User: What surface of trehalose 6-phosphate phosphatase from Micrococcales does this nanobody cover?

Target: MALPASLTAALEELARRPSVLVASDFDGVLAPFVQDPMDAKPLEGTIDDLAALAALPRTHAAVVSGRDLDVLTELTGLEDGSPVTRIGSHGAQSSHDDADDLGEEQQQLLERLTGDLHDVVEAHPGVRLEHKPAATVLHTRGQEEHVAEAAVRSALEVAQRHTGVKVLQGKNVVEMSVVTADKGTALKALQEKVGADAALYIGDDVTDEHAFEVMAEPDVSVKVGEGETAARFRVDSGEQVAEALRLLVRLRREATAS

Starting nanobody: QVQLVESGGGLVQAGGSLRLSCAASGFTDRIVYRYWYRQAPGKEREWVAAINVSSGSTRYADSVKGRFTISRDNAKNTVYLQMNSLKPEDTAVYYCNVAAADRGGWLDFYWGQGTQVTVSA

Expert: Mainly a target helix carrying Glu149, Arg153 and Gln160, and a strand from Lys166 to Gln169. Both chains are numbered sequentially, without antibody numbering. All structures and binding effects here are computed, not measured.

User: The nanobody's Asn97, in CDR3, hydrogen-bonds to target Gln160. What does N97Q do?

Expert: Predicted binding is much stronger, making this the working design. Gln97 keeps the bond, and the pose shifts. Binder Tyr33 trades target Gln169 for Val152 and Leu156, Tyr35 gains target Arg153, and Tyr37 loses its bond to Gln160. The longer side chain may let the nanobody settle better against the helix.

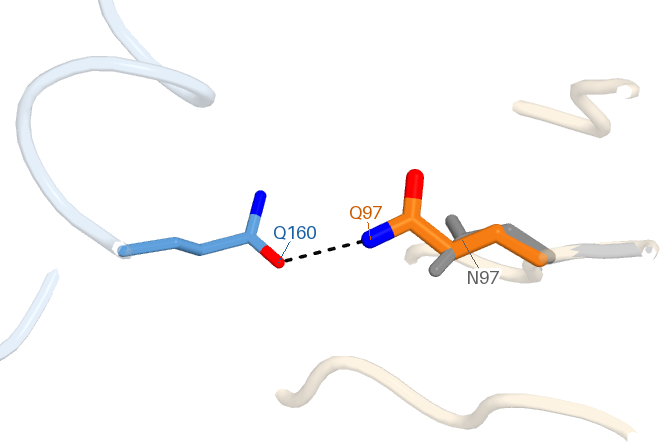
N97Q in orange, with the old side chain overlaid in gray and target Gln160 in blue. Only one of the repeated predictions is pictured each time, with dashes for its possible hydrogen bonds; the text follows the consensus of the predictions, so the two can differ.

User: Arg59 in CDR2 touches target His146 and forms a salt bridge with Glu149, while Trp106 in CDR3 lies against target Lys166, Val167 and Leu168. What about R59M+W106Y?

Expert: This variant is predicted to bind more tightly, and both substitutions carry forward. Met59 rests on target Glu149, Ala150 and Arg153; Tyr106 meets Lys166, Leu168, Asp182 and His210. Binder Tyr33 regains its hydrogen bond to Gln169, while Tyr37 loses target Glu157. Removing a positive charge near Arg153 may help, but neither substitution can be credited alone.

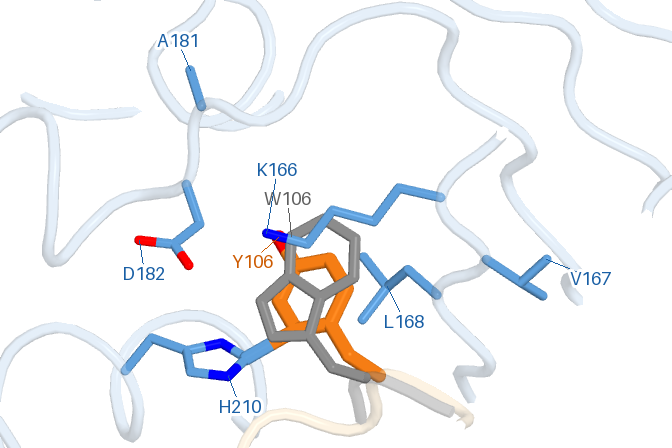
W106Y with target Lys166, Leu168, Asp182 and His210.

User: Leu107 in CDR3 contacts target Leu156, Val167 and Gln169, with a backbone hydrogen bond to Val167. How does L107R fare?

Expert: It is expected to be a far weaker binder, with no reliable pose. A charged side chain probably suits this largely nonpolar patch poorly.

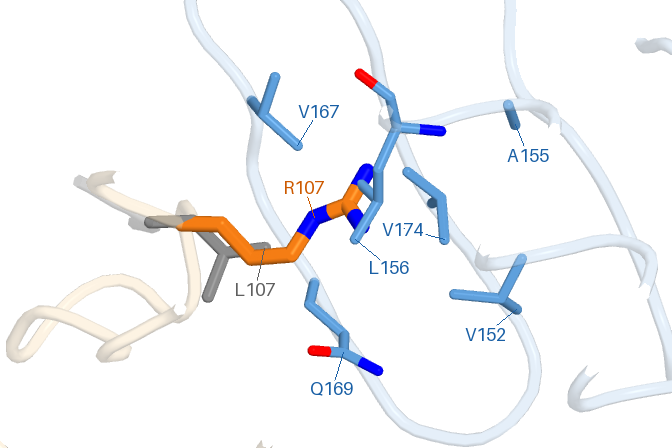
L107R in the earlier pose, near target Leu156, Val167 and Gln169.

User: Tyr33 in CDR1 touches target Val152 and Leu156 and hydrogen-bonds to Gln169. Gly105 in CDR3 bonds to Gln169 backbone to backbone. And Y33F+G105A?

Expert: The pair is predicted to destabilize the complex. Ala105 keeps the backbone bond, while Phe33 retains Val152 and Leu156 but loses Gln169. The missing hydroxyl is a plausible cause, though alanine may contribute.

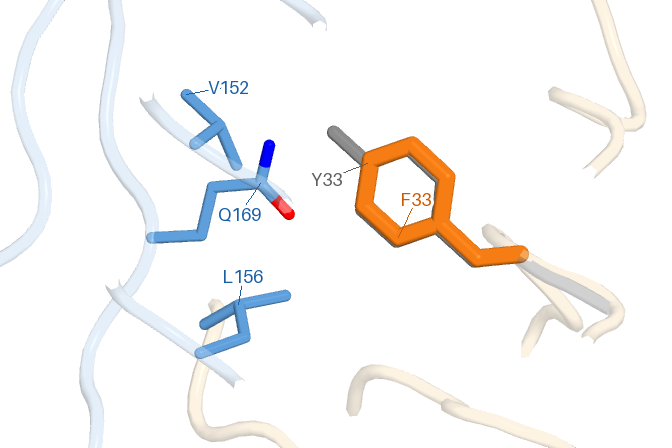
Y33F with target Val152, Leu156 and Gln169.

User: Binder Tyr106 sits against target Lys166, Leu168, Asp182 and His210. What happens with Y106F?

Expert: Predicted binding is weaker. Phe106 keeps all those contacts except Asp182, suggesting that the hydroxyl is useful in these partly polar surroundings.

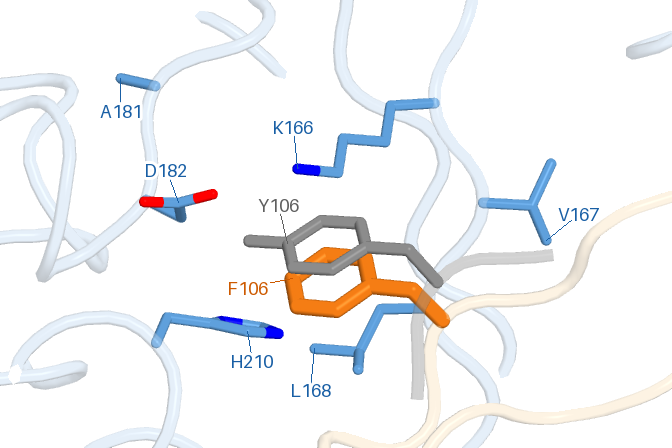
Y106F with target Lys166, Leu168, Asp182 and His210.

User: Ser57 in CDR2 only grazes target Glu149. What does S57Y do?

Expert: The variant is expected to be a stronger binder and becomes the working design. Tyr57 lies against target Glu145, His146 and Glu149, so its ring probably covers helix surface that serine cannot reach.

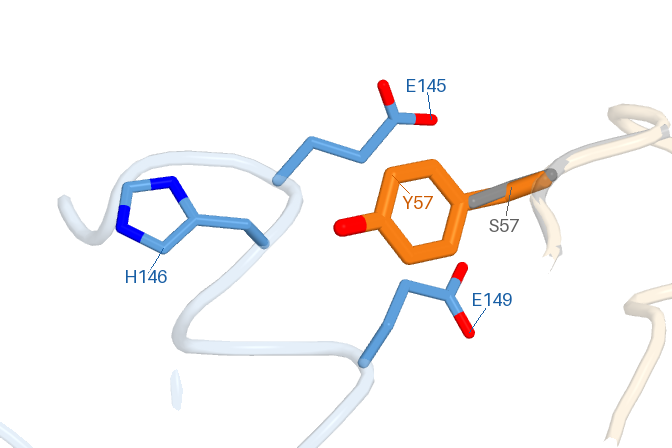
S57Y with target Glu145, His146 and Glu149.

User: Phe109 in CDR3 rests on target Leu156 and Gln160. How about F109H?

Expert: It is predicted to bind much more weakly, and its placement is uncertain. The smaller, more polar ring is probably a poor partner for Leu156.

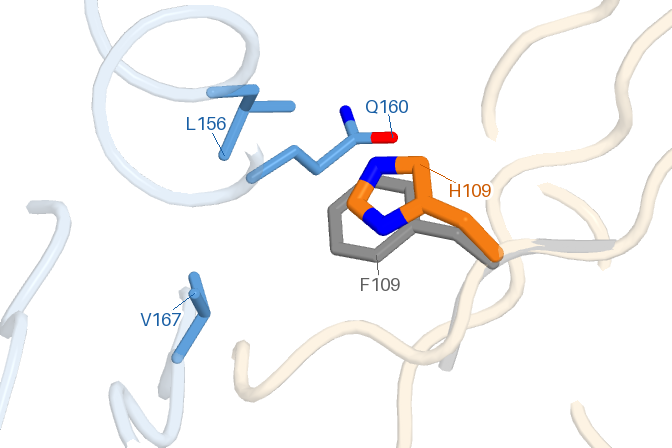
F109H in the earlier pose, near target Leu156, Gln160 and Val167.

User: Binder Tyr33 contacts target Val152, Leu156 and Gln169, and Tyr57 covers Glu145, His146 and Glu149. What comes of Y33N+Y57T?

Expert: Predicted binding is far weaker, and no dependable pose emerges. Replacing both rings with short polar side chains likely sacrifices packing along the helix, though their shares cannot be separated.

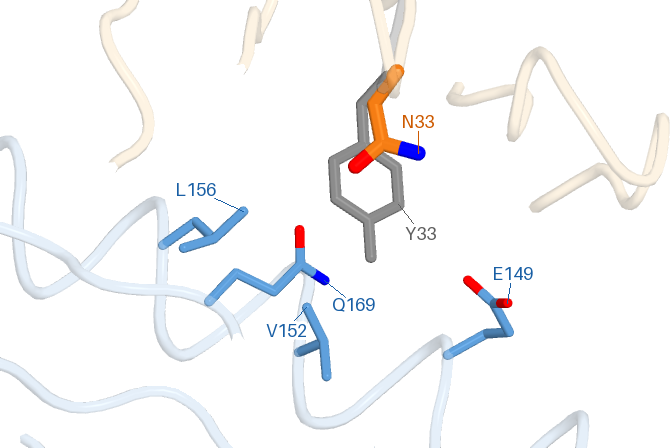
Y33N in the earlier pose, near target Val152, Leu156 and Gln169.

User: Val32 in CDR1 just brushes target Gln169, and Leu107 touches target Leu156, Val167 and Gln169. What about V32Y+L107V?

Expert: Together they are predicted to destabilize the complex greatly. Tyr32 still hardly reaches Gln169. Val107 keeps its packing and backbone bond with Val167 but loses Leu156 and Gln169, and binder Tyr35 loses target Arg153. Valine may be too short, although Tyr32 could also matter.

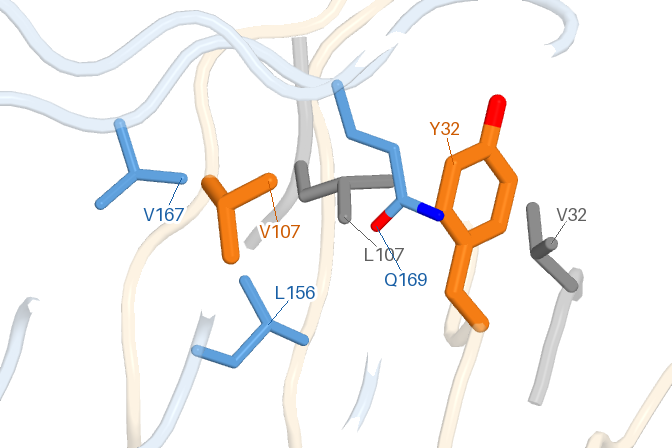
V32Y+L107V with target Leu156, Val167 and Gln169.

User: Arg103 in CDR3 has no consistent target contact in the working design, while Leu107 has those same three partners. And R103K+L107G?

Expert: This is expected to be a much weaker binder, without a trustworthy pose. Losing the leucine side chain seems the likelier cause, since glycine offers little packing and loosens the loop, but that effect is not isolated.

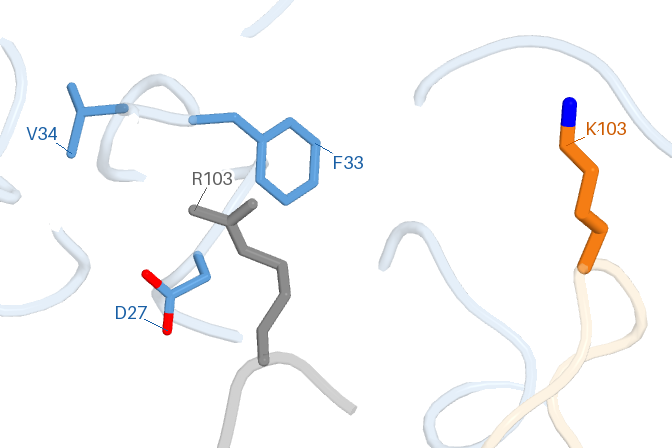
R103K in the earlier pose, with the target's Asp27, Phe33 and Val34.

User: How does V32L+Y33W do, given binder Val32's faint contact with target Gln169 and Tyr33's contacts with Val152, Leu156 and Gln169?

Expert: The variant is predicted to bind far more weakly. Leu32 stays marginal. Trp33 keeps Val152 and the Gln169 bond but swaps Leu156 for target Glu149. Binder Ser55 gains a bond to Glu149, while Tyr57 loses target Glu145. The bulkier ring may disturb the fit, though Leu32 could share responsibility.

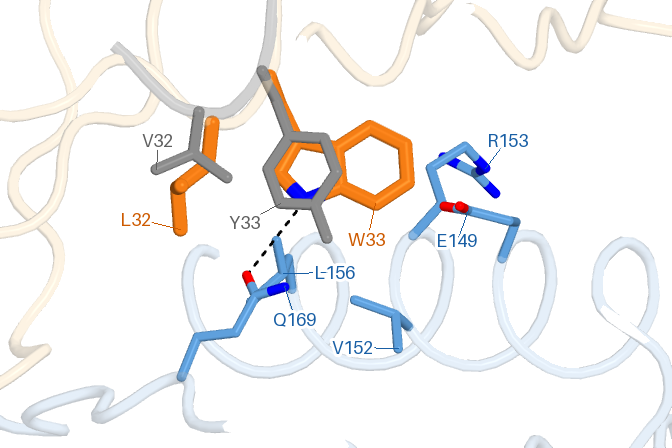
V32L+Y33W with target Glu149, Val152, Leu156 and Gln169.

User: In the working design, Tyr106 now touches target His90, Lys166 and Leu168. What does Y106R do?

Expert: Predicted binding is much weaker. The nanobody adopts a different pose, with Arg106 against target Gly170. Losing the ring and bringing a positive charge near Lys166 may both count against it.

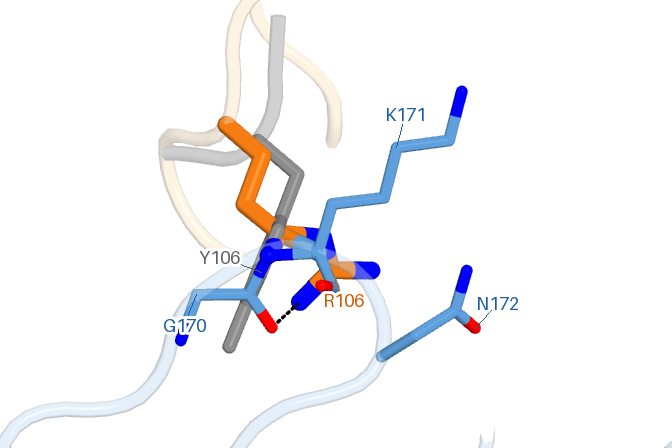
Y106R with target Gly170, Lys171 and Asn172.

User: Y57S+Y106W restores two starting residues, replacing the tyrosine on target Glu145, His146 and Glu149 and the one on His90, Lys166 and Leu168. What follows?

Expert: It is predicted to bind more weakly. Ser57 only hydrogen-bonds to Glu149, and binder Ser55 gains a bond to Glu145. Trp106 keeps tyrosine's partners, adding target Val167 and a hydrogen bond to His90. Since S57Y helps by itself, losing that ring may explain the decline; tryptophan's own effect is unclear.

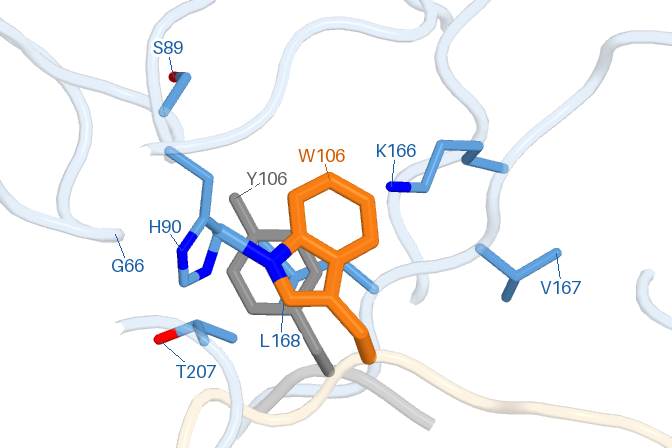
Y106W with target His90, Lys166, Val167 and Leu168.

User: And L107H, replacing the leucine against target Leu156, Val167 and Gln169?

Expert: It is predicted to destabilize the complex severely, leaving the pose unresolved. A flat, polar ring probably cannot fill this nonpolar site as leucine does.

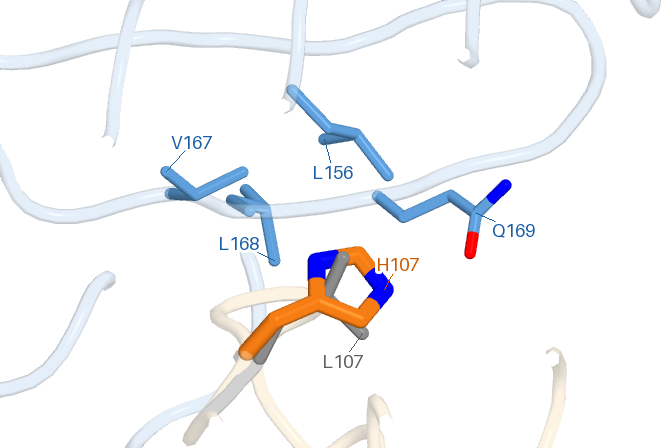
L107H in the earlier pose, near target Leu156, Val167 and Gln169.

User: Which design is best overall?

Expert: The one carrying S57Y+R59M+N97Q+W106Y. It is predicted to bind much more tightly than the start, with a confidently modelled interface.

Final nanobody: QVQLVESGGGLVQAGGSLRLSCAASGFTDRIVYRYWYRQAPGKEREWVAAINVSSGYTMYADSVKGRFTISRDNAKNTVYLQMNSLKPEDTAVYYCQVAAADRGGYLDFYWGQGTQVTVSA

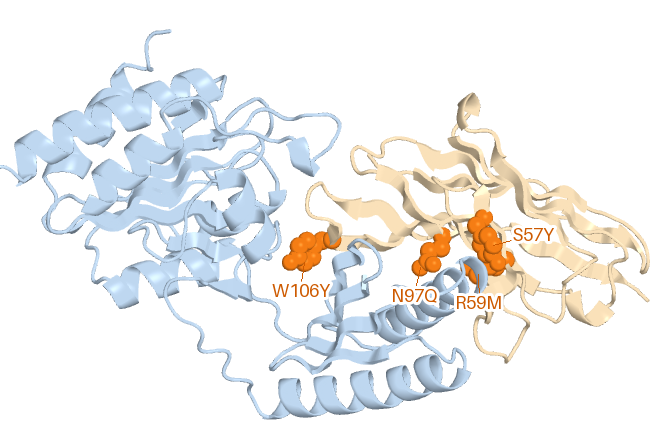
The final complex, with the target pale blue, the nanobody pale orange and substituted side chains as orange spheres.

User: What does this target want from a binder?

Expert: The predictions favor nonpolar packing around target Leu156, supplied by binder Leu107, Phe109 and Tyr33. Beside it, binder residues 105 and 107 make backbone bonds to the strand at Gln169 and Val167, and Tyr33 also bonds to Gln169.

Along the helix, they favor glutamine at binder position 97 for target Gln160, and tyrosine at 57 over Glu145, His146 and Glu149. Methionine at 59 fits near Arg153, though it only appears alongside another substitution. At 106, tyrosine is preferred to phenylalanine or arginine.

Avoid arginine or histidine at 107 and histidine at 109. Shortening Leu107 or replacing Tyr33 also looks unfavorable, though that evidence comes only from paired substitutions.